# Side-chain changes in a minibinder against a YHS domain-containing protein

The target is a YHS domain-containing protein: MARIKSTGKKLTLMAALLGTSFSLMAADIDMSVDDNDLAIKGYDPVAYFTDQGAVQGNPQFSATYKNAIYHFASGENRDQFKADPQAFAPQYGGYCAFGVAMGKKFETDPQAWKIEDGKLYLNLDKTVQQRWLEDTQGFIQDANTNWTSIKTVAADKL

The starting minibinder is: QRRRYRRRFRRRGPISDEDLRELIELVRRILEETTDPEDRAVIEEIIEDLEGLSAEEFANQKGFYAMMRLMYRSAGASDDVMEALELAVDLLAQ

In silico complex, binder last:
């Protein structure tokens, strides 16, 4: 058996247990975007699936989904996205999958990506991603549970 | 008192095994002075995480420890828990 690294799951779970209050607010902030409403820092969400890589999009190929702007490397990718945005959009509105498993919303690094069971997941950086990969299914289950309650809550209220 | 722990780390070169051992020792000193059982449990988990890393692996944990600091701060964690996390964050920020 190779060396088994701590996932940090207990440490992270203890943080979540300490902060259990919900803030029931009106603001709907379910997409991770910059000040110009651009998702994934302009990386092409379709290219992760077709090219198996993080590919910068071009502003001339764009589409809007749930008030977030996505860029694409080609018109073909944009048209694929428009036909079925849910198939390509990152899970949890593009927030850090590890963070959502802990009830928090953090930005992501487009290079810290993983497709798991046909769904795109992003993480804060590659080192957070490595911890997420040590219990991917567990973190996805926790994030799916948490997302229903935090989706409409602003990051600074969590 | 405990605030001065943050100023013991040098701001030179890659993080060494000695730097990581010193960090762990400082966090253990915080644990020795911590009486609240929940705080002790968190600090013990921090020590366990650090002890599971080589210095090279720890040097790559900047995002993770920054995330933990924000999570515990937002949850209203005690000064002892926050001091332990701050030591790790400060060493990584050098």
């Amino acid at each position: 058996m190779a060396r088994i690294k701590s996932t940090g799951k207990k440490l992270t779970l203890m943080a979540a247990l300490l902060g259990t209050s919900f803030s029931l607010m009106a603001a709907d902030i379910d997409m991770s975007v910059d000040d110009n409403d651009l998702a994934i820092k302009g990386y092409d969400p379709v290219a992760y699936f077709t090219d198996q890589g993080a590919v910068q999009g071009n502003p001339q190929f764009s589409a809007t989904y749930k008030n977030a702007i996505y860029h694409f490397a080609s018109g073909e990718n944009r048209d694929q996205f428009k036909a079925d945005p849910q198939a390509f959009a990152p899970q949890y509105g593009g927030y850090c999958a590890f963070g959502v498993a802990m009830g928090k919303k953090f930005e992501t690094d487009p290079q810290a990506w993983k497709i798991e069971d046909g769904k795109l997941y992003l993480n804060l950086d590659k080192t957070v991603q490595q911890r997420w990969l040590e219990d991917t299914q567990g973190f996805i289950q926790d994030a799916n549970t948490n997302w229903t309650s935090i989706k409409t809550v602003a990051a600074d209220k969590l | 008192q405990r605030r001065r722990y943050r100023r013991r780390f040098r701001r030179r070169g890659p993080i060494s095994d000695e730097d990581l051992r010193e960090l762990i020792e400082l966090v253990r000193r915080i644990l020795e002075e911590t009486t609240d059982p929940e705080d002790r449990a968190v600090i013990e988990e921090i020590i366990e995480d650090l002890e599971g890393l080589s210095a090279e692996e720890f040097a790559n944990q900047k995002g993770f420890y920054a995330m933990m600091r924000l999570m515990y701060r937002s949850a209203g964690a005690s000064d002892d828990v926050m001091e332990a996390l701050e030591l790790a964050v400060d060493l990584l920020a050098q």

All structures here are predicted, and each binding outcome is computed from them rather than measured.

1. I46F/G63R alters two helices of the starting design, the first template. Binder Ile46 rests against target Leu11, while Gly63 lies just within reach of target Leu124, Asp125, Thr127 and Val128. The pair is predicted to be severely damaging, and no reliable complex emerges. Either larger side chain might crowd the interface.

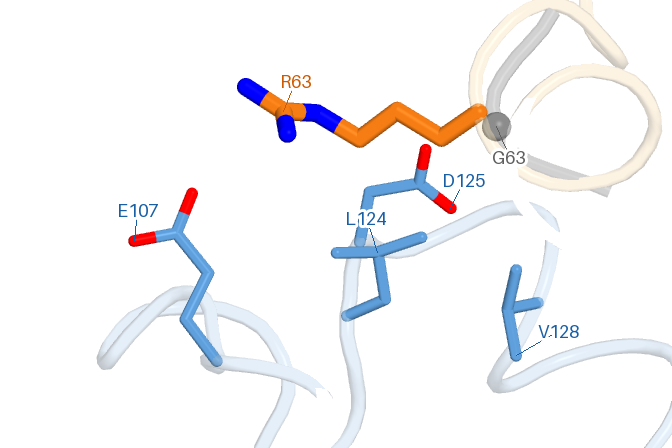
G63R overlaid on the template's pose, with the old residue in gray, the new one in orange and target Glu107, Leu124, Asp125 and Val128 in blue. These views use one predicted model apiece and draw its polar contacts as dashes; the description keeps to bonds found in a majority of the models.

2. Q61W replaces a helix 3 glutamine that hydrogen-bonds to target Arg131. Predicted binding is greatly reduced, and the binder cannot be placed with confidence. Tryptophan is bulky and lacks the amide oxygen that can accept a hydrogen bond from arginine, so both shape and chemistry may be at fault.

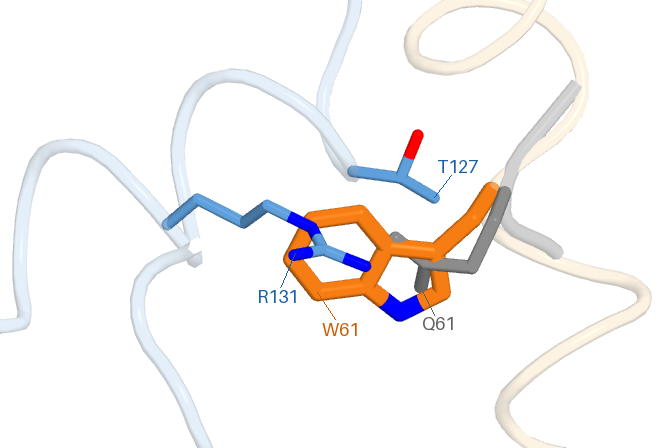
Q61W overlaid on the template's pose, beside target Thr127 and Arg131.

3. Q61G/A66E removes the side chain that bonds to target Arg131 and adds a charge at binder position 66, which has no consistent target contact. Predicted binding is again sharply reduced, with no dependable pose. The lost hydrogen bond, a helix loosened by glycine or the new charge could each contribute.

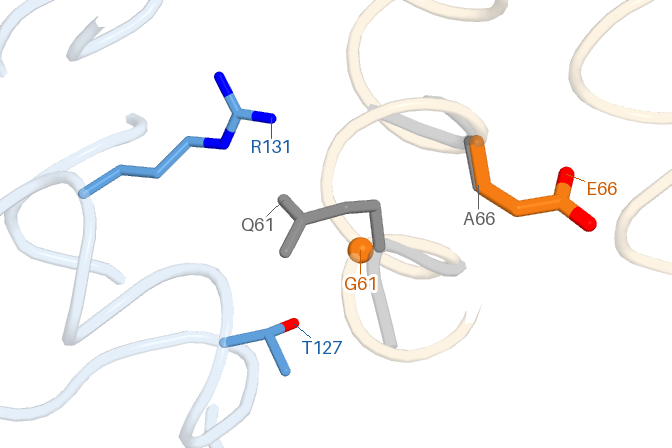
Q61G/A66E superimposed on the template's pose, with target Thr127 and Arg131.

4. L70A shortens a helix 3 leucine that lies against target Phe106. The change is predicted to be advantageous, and this variant becomes the template. Ala70 only grazes target Lys104 and Phe106, and the binder shifts: its Glu45, Ile46 and Met68 give up packing against target Met14, Leu11 and Thr12, respectively. These losses do not explain the gain, though a smaller side chain may let the helix settle more comfortably.

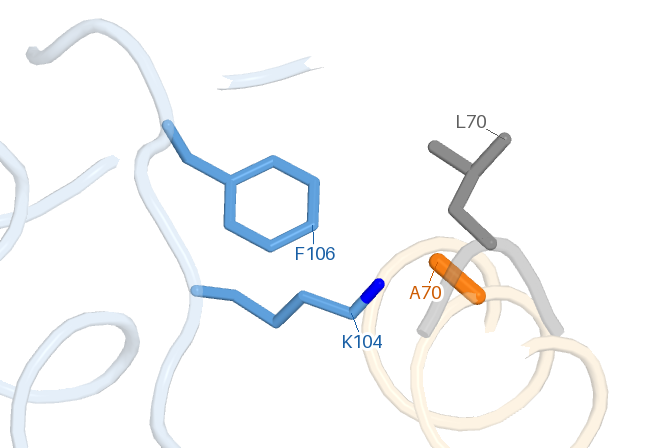
L70A beside target Lys104 and Phe106.

5. D49W replaces the helix 2 aspartate that forms a salt bridge with target Arg131. Predicted binding is greatly reduced. Trp49 makes only glancing contact with the arginine, and in the shifted pose binder Gln61 meets target Thr127 while binder Met68 leaves target Leu11. Loss of the charge pair is the likely cause.

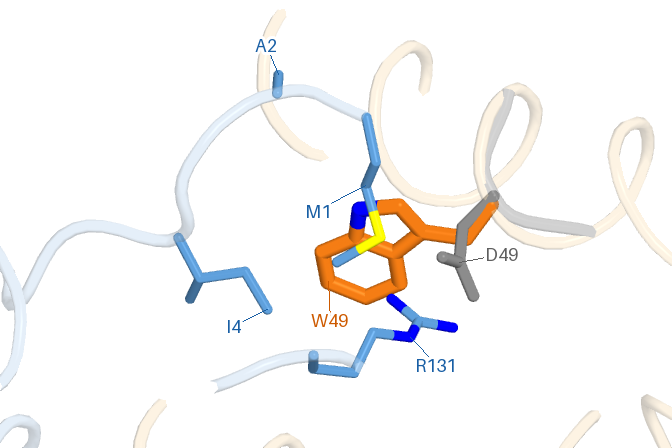
D49W with target Met1, Ala2, Ile4 and Arg131, the template overlaid on the variant's pose.

6. Q61S puts a shorter polar residue in place of the glutamine bonded to target Arg131. The change is predicted to be damaging. Ser61 still hydrogen-bonds to the arginine, but the binder moves and its Met68 loses target Leu11. The bond alone seems insufficient, and glutamine's length may hold the partners at a better spacing.

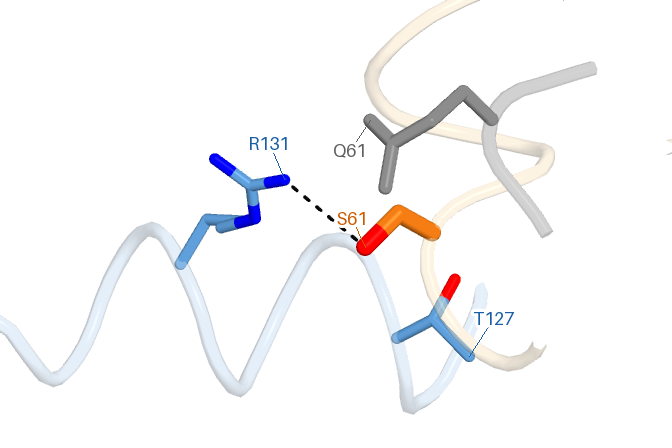
Q61S beside target Thr127 and Arg131.

7. E45Y changes a helix 2 glutamate that, in the present template, only brushes target Thr7 and Lys9. Predicted binding is strongly reduced, and the binder's placement becomes uncertain. Such faint contacts hardly account for this, although glutamate may offer a longer-range attraction to the lysine that tyrosine cannot.

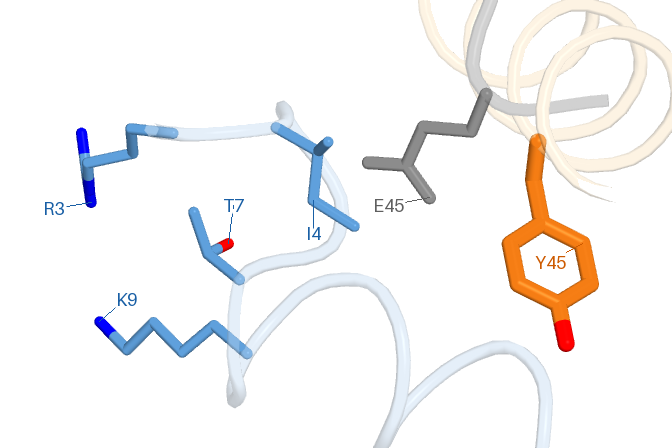
E45Y with target Arg3, Ile4, Thr7 and Lys9.

8. G63W puts the largest side chain on a helix 3 position that skims target Leu124, Asp125 and Val128. It is predicted to be highly damaging, and no trustworthy pose is found. Glycine probably allows a close approach that leaves no room for bulk, a reading that also fits the arginine in variant 1.

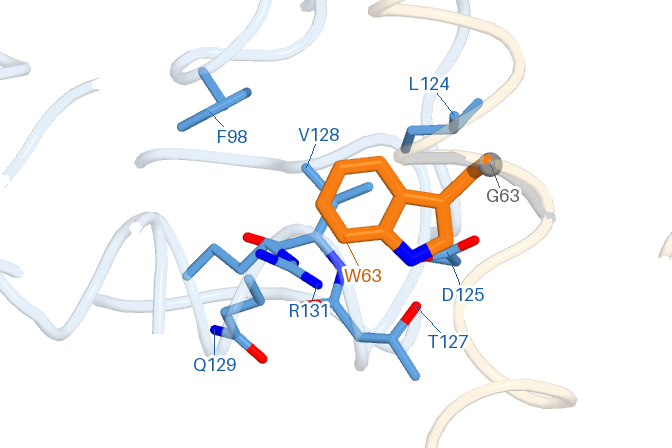
G63W overlaid on the template's pose, among target residues including Phe98, Leu124, Asp125 and Val128.

9. A55G/N60E changes two helix 3 residues: Ala55 has no lasting target contact, and Asn60 makes a backbone hydrogen bond with target Thr127. The pair is predicted to be tolerated, with binding essentially unchanged, and is not carried forward. Gly55 stays out of contact and Glu60 keeps the bond, plausibly because a backbone interaction can survive a change of side chain.

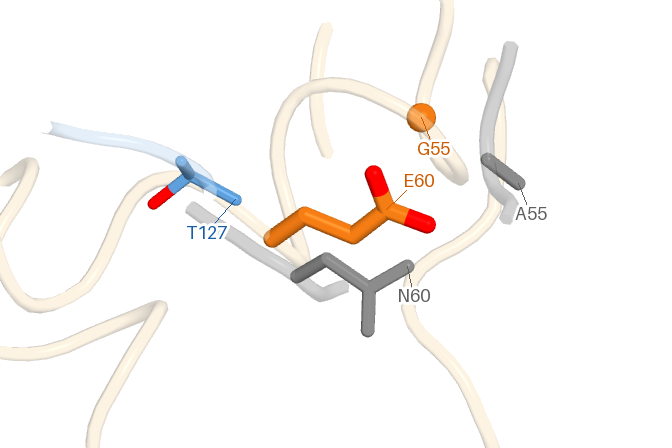
A55G/N60E with target Thr127.

10. E48Y replaces a helix 2 glutamate that has no regular partner on the target. Predicted binding is reduced. Tyr48 finds no partner either, yet the pose shifts and binder Met68 parts from target Leu11. Direct contacts at position 48 offer no explanation, so the lost negative charge may act at a distance.

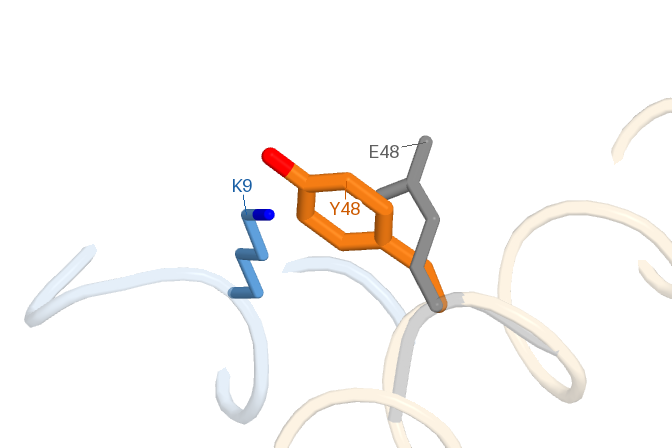
E48Y with target Lys9, the template superimposed on the variant's pose.

11. E45F returns to the binder glutamate at the fringe of target Thr7 and Lys9. The change is predicted to be damaging. Phe45 makes no persistent contact, and as the binder shifts, its Met68 loses target Leu11. Both aromatic residues tried here remove a negative charge near a basic stretch of the target, which may be their shared drawback.

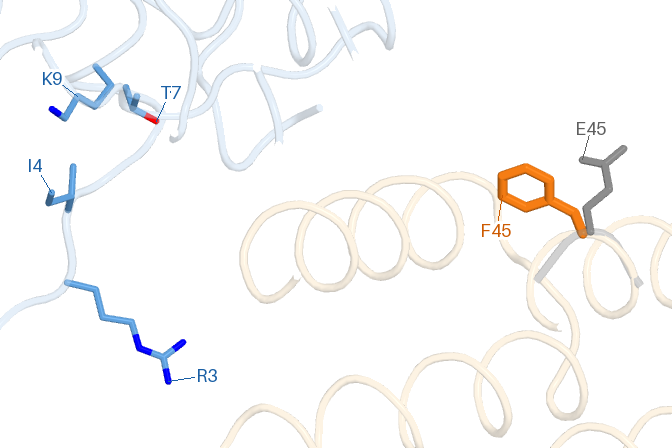
E45F with target Arg3, Ile4, Thr7 and Lys9.

12. N60E/M71V alters Asn60, with its backbone bond to target Thr127, and Met71, which sits further along helix 3 against target Leu13 and Met102. Predicted binding is greatly improved, and both changes enter the template. Glu60 retains the bond, while Val71 packs against target Met102 and Lys104. In the adjusted pose, binder Met67 trades target Val128 for Gly99. Compact valine may allow a snugger fit. The neutral result of variant 9 points toward M71V, but neither change is tested alone.

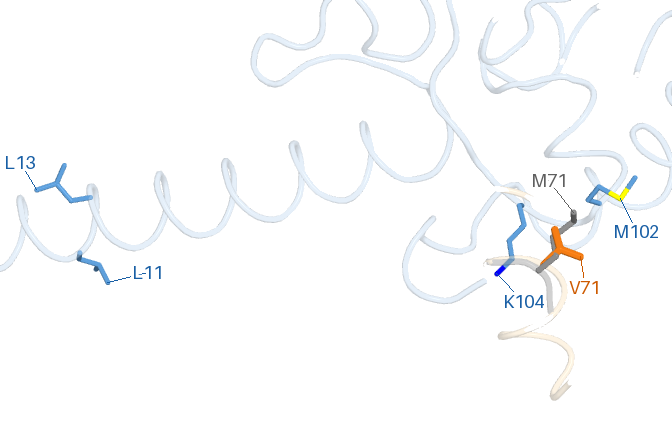
M71V among target Leu11, Leu13, Met102 and Lys104.

13. Q61G/M67D replaces the glutamine bonded to target Arg131 and the methionine nestled against target Phe98, Gly99, Phe106 and Leu124. The combination is predicted to be severely damaging. The binder adopts a different pose, with Gly61 out of contact and Asp67 lying against target Phe106 and forming a salt bridge with target Lys104. The new charge pair apparently cannot repay the combined loss of a hydrogen bond and broad nonpolar packing.

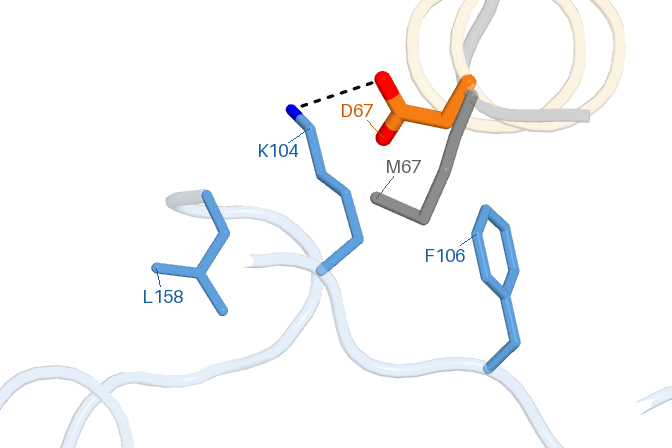
M67D with target Lys104, Phe106 and Leu158, the template overlaid on the variant's pose.

14. F64M exchanges a helix 3 ring, seated against target Phe98 and Arg131, for a flexible chain. Predicted binding is reduced. Met64 keeps both partners and adds target Val128, and binder Ala70 gains target Phe106. However, the shifted binder loses the bonds from its Asp49 and Gln61 to target Arg131, and its Val71 leaves target Met102. The flat ring may help position the arginine for its polar partners.

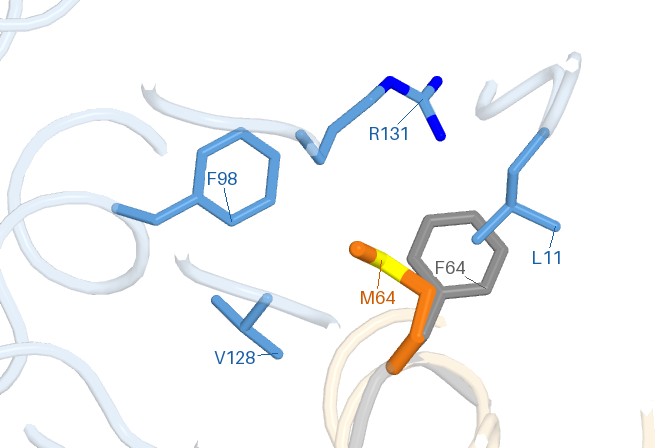
F64M with target Leu11, Phe98, Val128 and Arg131, the template placed on the variant's pose.

15. V71A trims the valine that rests on target Met102 and Lys104. This is predicted to be damaging. Ala71 scarcely reaches either residue, although binder Met67 gains target Cys96 and Val128, and binder Ala70 presses against target Lys104. Position 71 seems to need enough nonpolar volume to span the gap, which a methyl group cannot supply.

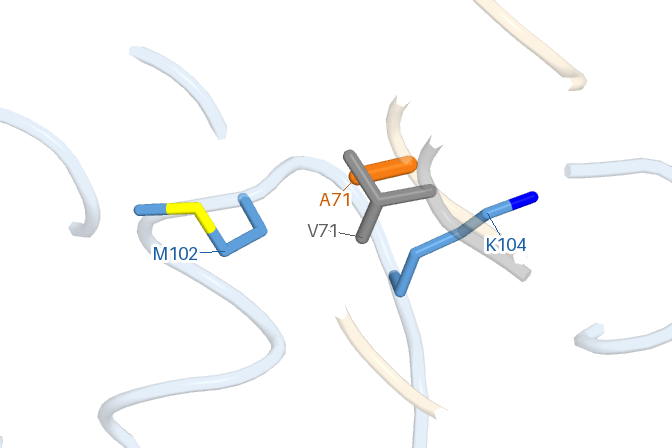
V71A beside target Met102 and Lys104.

16. D49Y substitutes tyrosine for the aspartate paired with target Arg131. Predicted binding is sharply reduced. The pose shifts, and Tyr49 only brushes the arginine. As with tryptophan in variant 5, a neutral aromatic ring appears to be a poor substitute for a compact carboxylate facing a positive charge.

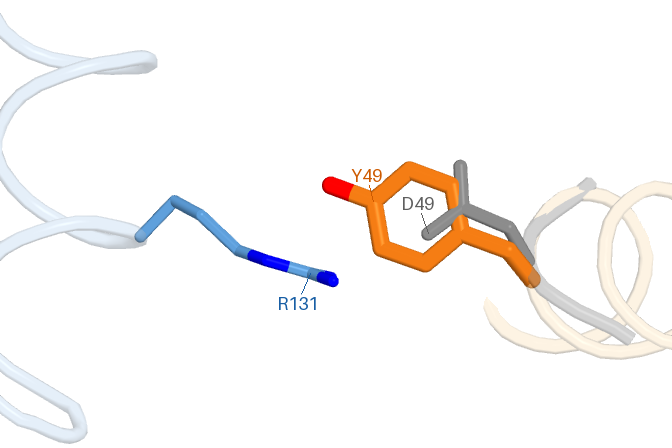
D49Y with target Arg131, the template overlaid on the variant's pose.

17. Q61S/S74W changes two hydrogen-bonding residues of helix 3: Gln61 engages target Arg131, and Ser74 engages target Lys104. The pair is predicted to be highly damaging and yields no reliable complex. Q61S alone is unfavorable in an earlier template, and tryptophan may add to the harm by replacing a small hydroxyl group with a bulky ring.

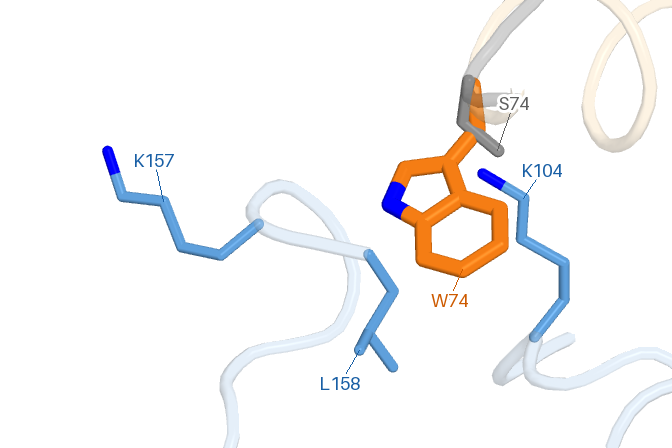
S74W overlaid on the template's pose, with target Lys104, Lys157 and Leu158.

18. E60Y/Q61S alters the neighboring binder residues that bond to target Thr127 and Arg131, respectively. Predicted binding is greatly reduced. Tyr60 preserves the backbone bond, but Ser61 makes only marginal contact with those two target residues. The missing bond to the arginine and the lost charge at position 60 may both matter.

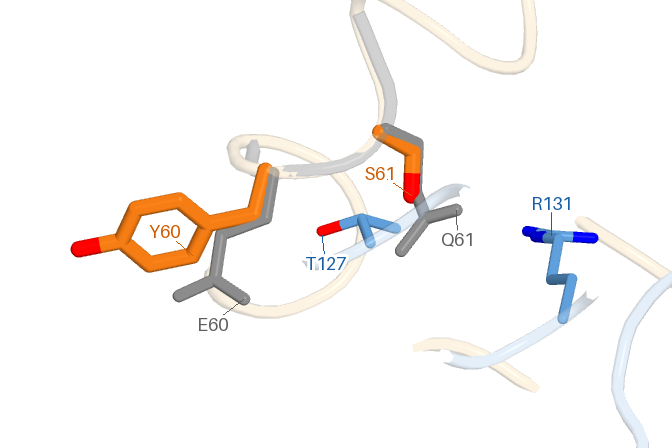
E60Y/Q61S with target Thr127 and Arg131, the template superimposed on the variant's pose.

The best design overall is variant 12, which carries N60E/L70A/M71V. Its interface is modelled with confidence, and its predicted binding is greatly improved over the start.

Its sequence is: QRRRYRRRFRRRGPISDEDLRELIELVRRILEETTDPEDRAVIEEIIEDLEGLSAEEFAEQKGFYAMMRAVYRSAGASDDVMEALELAVDLLAQ

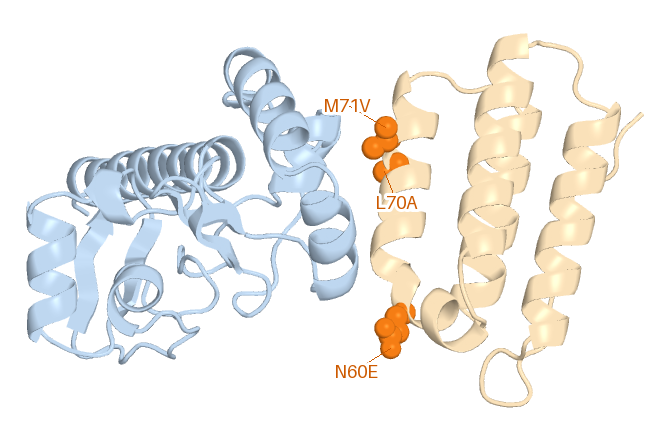
The final complex, with the target in pale blue, the binder in pale orange and the side chains of N60E/L70A/M71V as orange spheres.

The predictions favor a binder that surrounds target Arg131 with complementary groups: a carboxylate at position 49, a long polar side chain such as glutamine at 61, and an aromatic ring at 64 that also meets target Phe98. Along helix 3, nonpolar Met67 covers target Phe98, Gly99, Phe106 and Leu124, while binder Met68 and Val71 lie against target Met102. Alanine is preferred to leucine at 70, and valine to alanine at 71. Hydrogen bonds complete the modelled interface, with backbone bonds linking binder Glu60 to target Thr127 and binder Ala70 to target Lys104, which binder Ser74 also engages.

The predictions disfavor bulk at binder position 63, aromatic replacements for the helix 2 acids at 45, 48 and 49, and either a short or a bulky residue at 61. New contacts elsewhere do not compensate in any variant that breaks the polar bonds to target Arg131.